User: A tyrosine sits among helical leucines at this site on PqqD, the pyrroloquinoline quinone biosynthesis peptide chaperone from unclassified Acidobacteriota.

The target sequence is: MSLDLDSKPRLAAGCRMGENNNQRVLLMPERALRLNGPSLEIVSRCDGKHSVSQIIGELQLLYSKAEPHKVEQDILGYLALLQKERALDFESGAV

The starting 84-residue minibinder is: FANPVPIPMDEEKYKKIKKRLRKLAKEDPEKLLKEIKEKAEKDPEFYRALVELAEEAKKGLDEISEEAKKYLLEFLKEIEKKNQ

Backbone model:
Amino acid sequence: MSLDLDSKPRLAAGCRMGENNNQRVLLMPERALRLNGPSLEIVSRCDGKHSVSQIIGELQLLYSKAEPHKVEQDILGYLALLQKERALDFESGAV
Amino acid sequence: FANPVPIPMDEEKYKKIKKRLRKLAKEDPEKLLKEIKEKAEKDPEFYRALVELAEEAKKGLDEISEEAKKYLLEFLKEIEKKNQ
């Protein structure tokens, strides 16, 4: 299922960033994920104020040595996975 | 590039923490509050156990102190509120 590039992801209720063993983590009610450099940058922007396209564009700039289309595909896949895990809500970009 | 990396959940650690938190909720709600403040965002097994206990308290779990129920419900409200 493709994500709407204009939608604005935010962490779902009960999910938040934390720190475990000096490593940033995403805490969820039933599991936790380690956040590496790219996933940390993605999740930190899931605040209901950045659109998917803004997240992609900002990370393409931050990781400018990576192929931009690959960066886009990986971000979309990561966001879709978090949506499937019920870790994200997506706010419509339209009124 | 951005792959999910699950943290393995230690089920036995989670179960021990949940039993201990339930005992604190009954017998020492001030220590329960202190542990929430210190550990909720640092320990995945603690976070899971705490959320589960707080949801049980919301449903009217027997034999916990009114102070502990208050602290657990405030915790739930906080984690739901920050995502708005």
């Amino acid at each position: 299922m493709s994500l709407d590039l204009d939608s604005k992801p935010r962490l779902a209720a009960g999910c938040r960033m934390g720190e475990n063993n000096n490593q940033r983590v995403l805490l969820m009610p039933e599991r936790a994920l380690r956040l590496n450099g790219p996933s940390l940058e993605i999740v930190s922007r899931c605040d209901g104020k950045h659109s998917v396209s803004q997240i992609i564009g900002e990370l393409q700039l931050l990781y400018s040595k990576a192929e931009p289309h690959k960066v886009e595909q990986d971000i979309l896949g990561y966001l879709a996975l978090l949506q499937k895990e019920r870790a994200l809500d997506f706010e419509s970009g339209a009124v | 590039f951005a792959n999910p990396v699950p943290i393995p959940m230690d089920e036995e650690k989670y179960k021990k923490i949940k039993k201990r938190l339930r005992k604190l909720a009954k017998e020492d709600p001030e220590k329960l509050l202190k542990e929430i403040k210190e550990k909720a965002e640092k320990d995945p097994e603690f976070y899971r156990a705490l959320v589960e206990l707080a949801e049980e308290a919301k449903k009217g779990l027997d034999e916990i102190s009114e102070e502990a129920k208050k602290y657990l419900l405030e915790f739930l409200k906080e984690i739901e509120k920050k995502n708005q």

How do they meet?

Expert: All structures and outcomes here are model predictions, so experiments might show something different. The binder's N-terminal segment lies against that tyrosine, target Tyr78, and pairs with a target strand, while its third and fourth helices reach neighboring strands and loops. Each candidate is built on and compared with the baseline, the best design so far.

User: Explain briefly how Ala2Met + Pro44Asn changes binding.

Expert: It sharply erodes predicted binding. In the baseline, Ala2 rests on target Tyr78, and Pro44, in the third helix, meets target Asn20, Leu27 and Ala32. The candidate has no reliable bound structure, so neither substitution can be singled out.

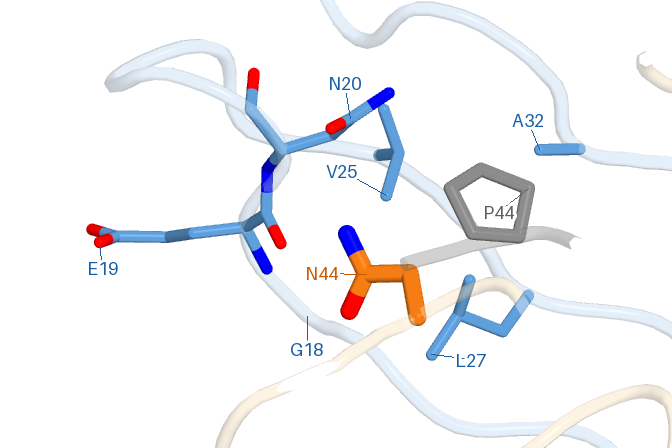
Pro44Asn near target Asn20, Leu27 and Ala32, with the old side chain gray, the new one orange and target residues blue. The close-ups each come from a single predicted structure, whose polar contacts are dashed; only those that persist from model to model count as bonds in the text.

User: Is the binder improved by Val5Ile + Asn83Glu?

Expert: It appears not; predicted binding is about the same, and the baseline stays. Binder Ile5, branched like valine, keeps the strand's backbone hydrogen bond and packing with target Arg34. Binder Glu83 gives up asparagine's bonds to target Arg10, Leu11 and Ala12, perhaps offset by a new bond from binder Glu78 to target Arg16.

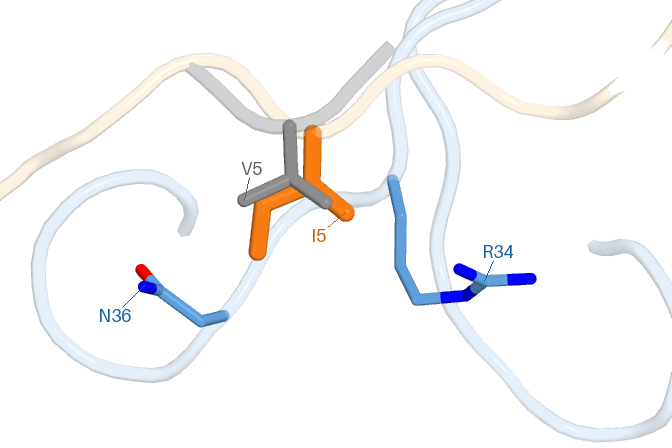
Val5Ile beside target Arg34 and Asn36.

User: Is Pro6Ile + Glu41Phe + Tyr47Met harmful or helpful?

Expert: Very harmful, the predictions suggest. Baseline Pro6 touches target Leu33, Glu41 lies against target Arg16, and Tyr47 hydrogen-bonds to the backbone of target Gly14. Methionine lacks tyrosine's hydroxyl, which may matter, but the new contacts are too uncertain to read.

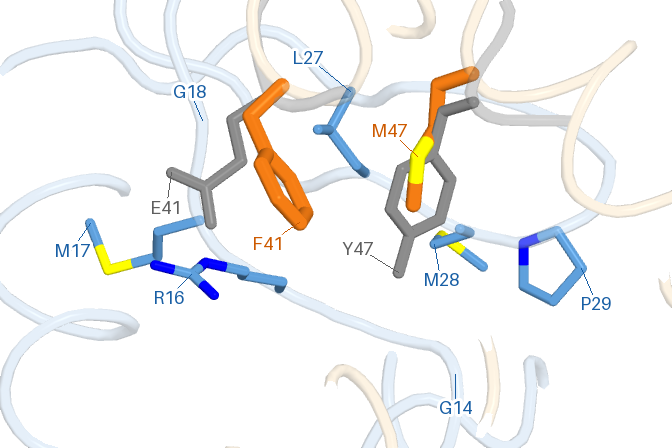
Glu41Phe + Tyr47Met with target Gly14, Arg16, Leu27 and Met28.

User: Is Arg48Leu + Lys82Met predicted to strengthen or weaken binding?

Expert: To weaken it greatly, leaving no dependable placement. Methionine removes a positive charge near target Arg16, but leucine removes one from the third helix beside target Glu30, where it plausibly suits the acidic neighbor.

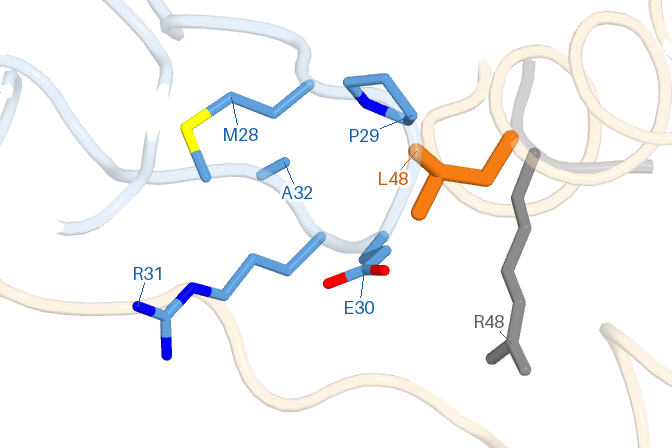
Arg48Leu near target Pro29, Glu30 and Arg31.

User: Classify Ile7Leu + Lys42Tyr as affinity-enhancing, affinity-reducing or neutral.

Expert: Affinity-reducing, as modelled. In the baseline's loops, Ile7 nestles against target Val25, Ala32, Leu33 and Arg34, and Lys42 bonds through its backbone to target Asn20. Leucine branches farther from the backbone and may fit less well, though the candidate's position is unresolved.

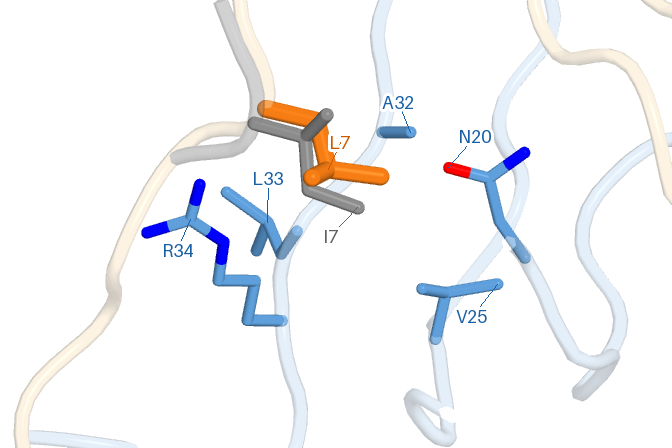
Ile7Leu with target Val25, Ala32, Leu33 and Arg34.

User: How does Phe1Met + Met9Gln + Ile79Gln change binding?

Expert: It severely erodes computed binding. Baseline Phe1 sits in a largely hydrophobic target pocket of Pro38, Leu59, Tyr63, Val71 and Asp74. Binder Met9 meets target Arg31, and binder Ile79 meets target Gly14 and Arg16. No trustworthy complex emerges, possibly because a ring is lost while two nonpolar side chains turn polar.

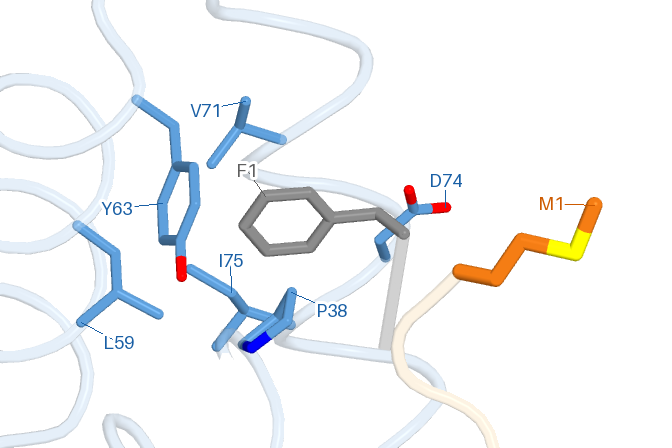
Phe1Met among target Pro38, Leu59, Tyr63 and Val71.

User: Does Met9Phe + Ile17Thr improve the binder?

Expert: It appears not; predicted binding is far worse, with no clear docking arrangement. A rigid ring replaces the flexible methionine against target Arg31. Binder Ile17, in the first helix, has no lasting target contact, so any effect there is probably indirect.

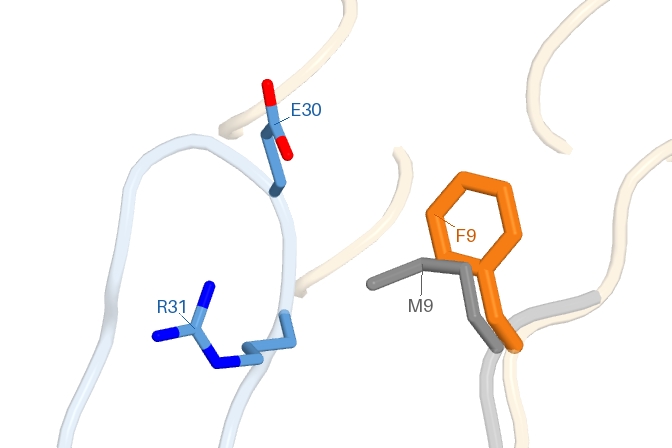
Met9Phe beside target Glu30 and Arg31.

User: Is Glu41Lys + Lys82Trp harmful or helpful?

Expert: Harmful, according to the prediction. Both binder loop positions lie near target Arg16, so one like charge disappears while another arrives. Repulsion or tryptophan's bulk could be responsible, but the candidate cannot be placed reliably.

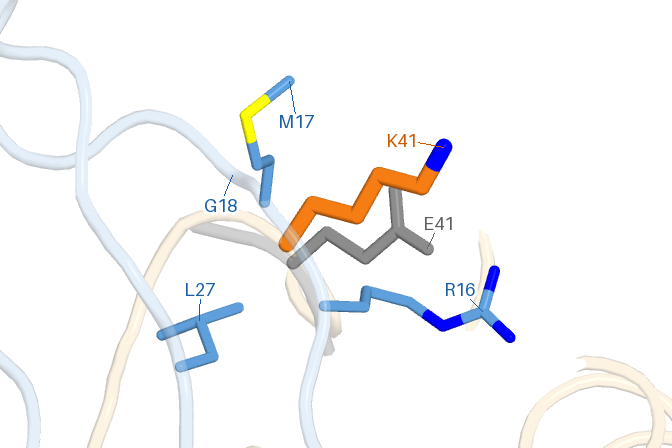
Glu41Lys near target Arg16 and Leu27.

User: Is Ile7Val + Pro44Ala expected to strengthen or weaken binding?

Expert: To strengthen it greatly, and both substitutions enter the baseline. Binder Val7 lets go of target Val25 but keeps its backbone bond to target Ala32. Binder Ala44 leaves target Leu27 and Ala32 and gains a backbone bond to target Asn20, as binder Lys42 loses its own. Binder Asp43 also pairs with the backbone of target Glu19. Unlike proline, alanine has an amide hydrogen to donate, which may aid this rearrangement, though neither substitution is tested alone.

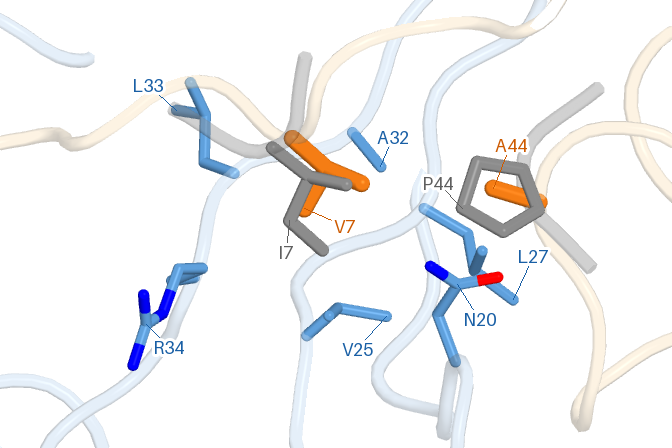
Ile7Val + Pro44Ala with target Asn20, Val25, Leu27 and Ala32.

User: How would you classify the effect of Ala40Leu + Arg48Lys on affinity?

Expert: Strongly affinity-reducing, by prediction. Binder Leu40 only brushes target Arg16 and Leu27, adding little over alanine. Binder Lys48 merely grazes target Pro29 and Glu30, whereas arginine rests against that glutamate. Positive charge alone may be insufficient there.

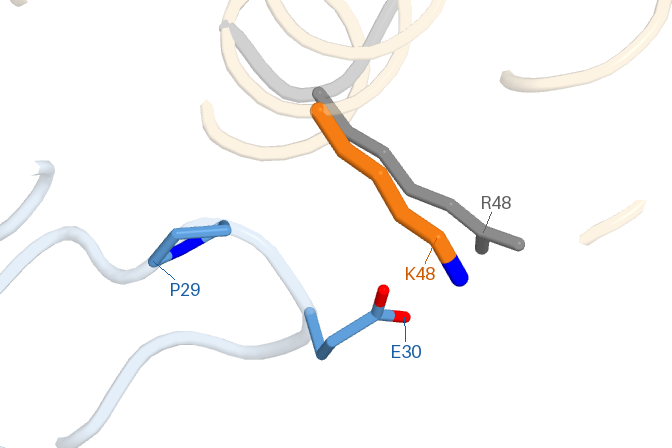
Arg48Lys beside target Pro29 and Glu30.

User: What does Phe1Tyr + Ala40Arg do to binding?

Expert: It erodes predicted binding badly. Of phenylalanine's pocket contacts, binder Tyr1 retains only target Pro38, suggesting that the added hydroxyl fits poorly. Binder Arg40 also brings a like charge close to target Arg16.

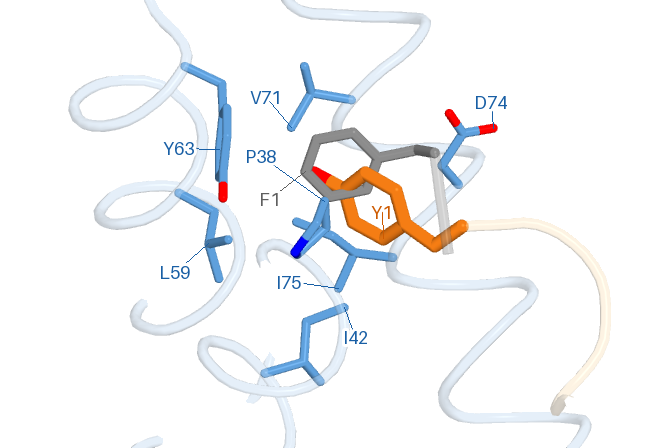
Phe1Tyr with target Pro38, Leu59, Tyr63 and Asp74.

User: Is the binder improved by Asn3Glu + Ala44Phe + Ile79Val?

Expert: It appears not; modelled binding worsens greatly. Binder Phe44 reaches target Leu27, Glu30, Arg31 and Ala32, while binder Met9 and Arg48 lose their hold on that patch, so the ring may displace useful neighbors. Binder Val79 loses a backbone bond to target Gly14 and contact with target Arg16. Binder position 3 still just skims target Tyr78.

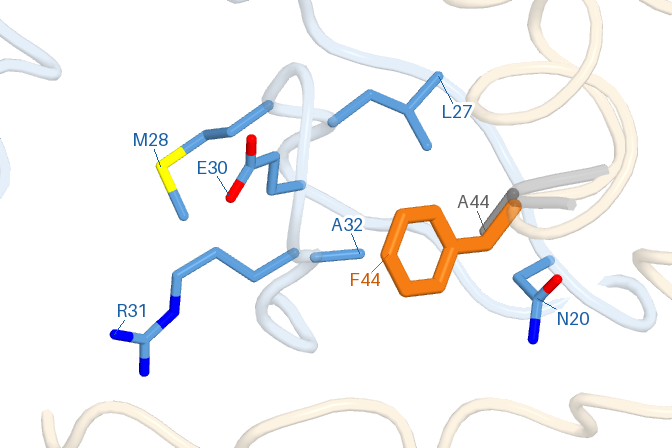
Ala44Phe among target Leu27, Glu30, Arg31 and Ala32.

User: Is Glu41Gly + Val51Tyr harmful or helpful?

Expert: Helpful, the predictions suggest, and both are carried forward. Binder Tyr51, in the third helix, keeps valine's contact with target Pro29 and extends to target Gly14. Binder Gly41 gives up a salt bridge to target Arg16 but preserves the backbone bond to target Glu19, while binder Phe1 loses its bond to target Asp74. Broader aromatic coverage or a freer loop may outweigh those losses.

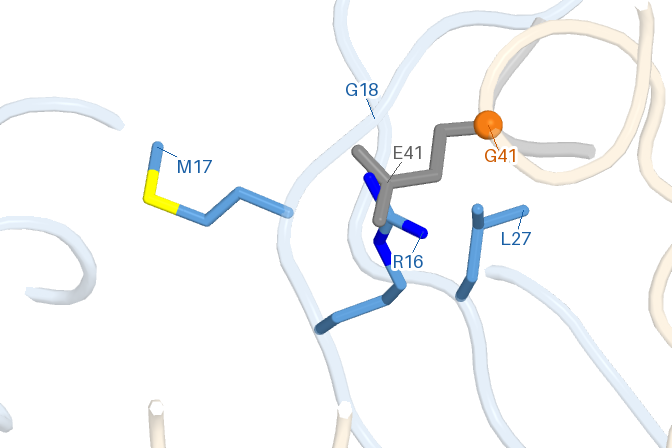
Glu41Gly near target Arg16, Gly18 and Leu27.

User: Is Glu45Gln + Tyr51Arg predicted to strengthen or weaken binding?

Expert: To weaken it greatly. Binder Arg51 touches target Pro29 but no longer target Gly14, consistent with a ring suiting that surface. Binder Gln45 loses a faint contact with target Asn20, and binder Ala2 and Met9 slip off target Ser39 and Arg31, respectively.

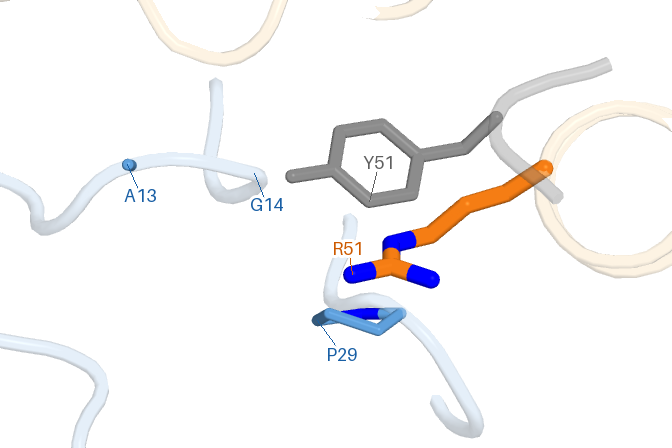
Tyr51Arg with target Ala13, Gly14 and Pro29.

User: Classify Phe1Val + Pro6Met by its effect on affinity.

Expert: Affinity-reducing, as computed. Binder Val1 leaves the pocket, keeping only a glancing contact with target Asp74, presumably because it is too short. Binder Met6 settles on target Arg31 and Leu33 more fully than proline, without rescuing the pair.

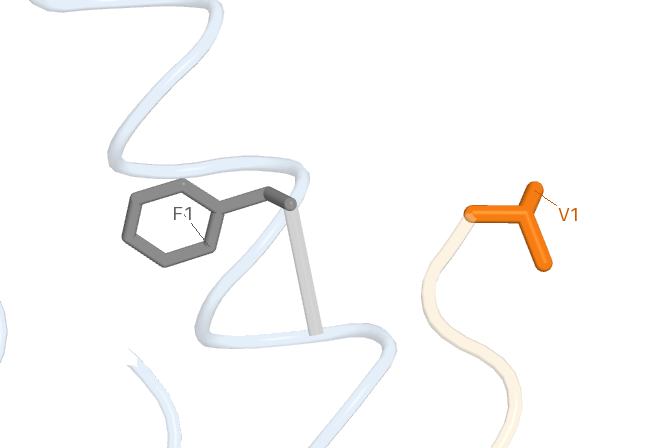
Phe1Val, with the old binder laid onto the new pose and no target residue close enough to draw.

User: How does Lys42Asn + Asn83Tyr change binding?

Expert: It sharply erodes expected binding. Near the binder's C-terminus, Asn83 hydrogen-bonds with target Arg10, Leu11, Ala12 and Cys15, whereas tyrosine only brushes target Arg10 and Lys49. Binder Asn42 gains closer contact with target Glu19. The earlier candidate containing Asn83Glu sheds similar bonds without a net penalty, so their loss is an incomplete explanation.

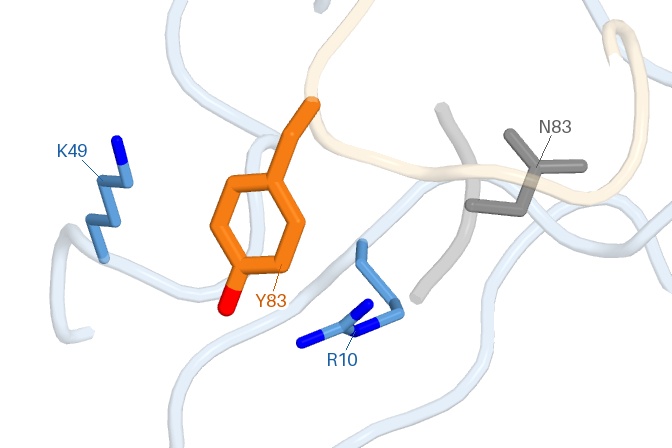
Asn83Tyr near target Arg10 and Lys49, with the old binder laid onto the new pose.

User: Does Pro4Ser + Glu55Arg + Ile79Val improve the binder?

Expert: It appears so in the prediction, and all three join the baseline. On the binder's strand, Ser4 loses target Leu81 but stays against target Leu33 and Tyr78, adding a hydrogen bond to the tyrosine. Binder Phe1 and Asn3 gain backbone bonds to target Asn36, and Phe1 regains its bond to target Asp74, perhaps because removing proline frees the chain. Binder Val79 bonds with the backbone of target Gly14, while binder Arg55 makes no persistent contact. The gain cannot be assigned to one substitution.

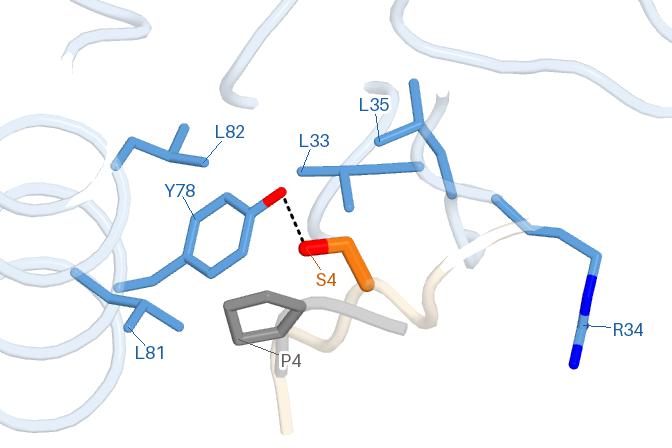
Pro4Ser with target Leu33, Tyr78 and Leu81.

User: Is Ala2Gly + Val79Ile + Lys82Gly harmful or helpful?

Expert: Harmful, as modelled. Binder Gly2 only skims target Pro38, Ser39 and Tyr78, where alanine sits snugly, and neighboring backbone bonds to target Asn36 and Asp74 disappear. Alanine's methyl group may help seat this segment. Binder Ile79 keeps valine's contacts with target Gly14, and binder Gly82 loses just a marginal touch on target Arg10.

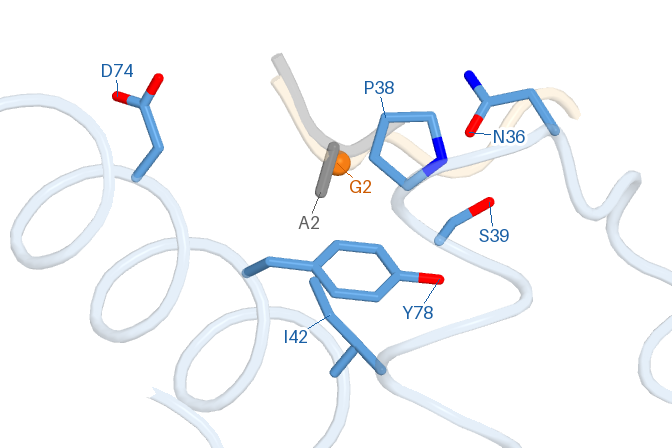
Ala2Gly near target Asn36, Pro38, Ser39 and Tyr78.

User: Which design is best overall?

Expert: The one carrying Pro4Ser + Ile7Val + Glu41Gly + Pro44Ala + Val51Tyr + Glu55Arg + Ile79Val. Its predicted binding is far better than the starting design's, and its interface is modelled with confidence.

Its sequence is: FANSVPVPMDEEKYKKIKKRLRKLAKEDPEKLLKEIKEKAGKDAEFYRALYELAREAKKGLDEISEEAKKYLLEFLKEVEKKNQ

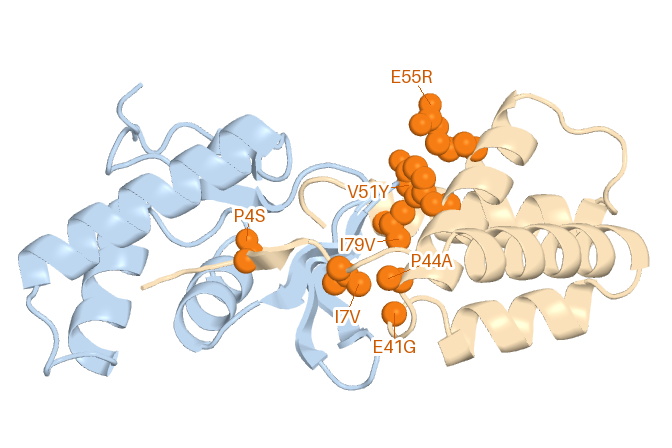
The whole final complex, with the target pale blue, the binder pale orange and side chains that differ from the start as orange spheres.

User: What does this target want from a binder?

Expert: Because substitutions come in groups, individual preferences are inferences. The predictions favor binder Phe1 in the hydrophobic pocket, with Ala2 and a small hydrogen-bonding Ser4 against target Tyr78. They favor beta-branched residues pairing with target Arg34 and Ala32: valine or isoleucine at binder position 5, and valine at 7. Flexible binder Met9 covers target Arg31.

Farther along, they favor small binder residues, Gly41 and Ala44, whose backbones bond to target Glu19 and Asn20. Binder Tyr47 and Tyr51 supply aromatic surface against target Leu27, Met28 and Pro29, binder Arg48 meets target Glu30, and nonpolar binder Val79 lies on target Gly14.

The predictions disfavor candidates that replace binder Phe1 or Arg48, even conservatively, put glycine at position 2 or a bulky ring at 44, or add positive charge at 40 or 41 beside target Arg16.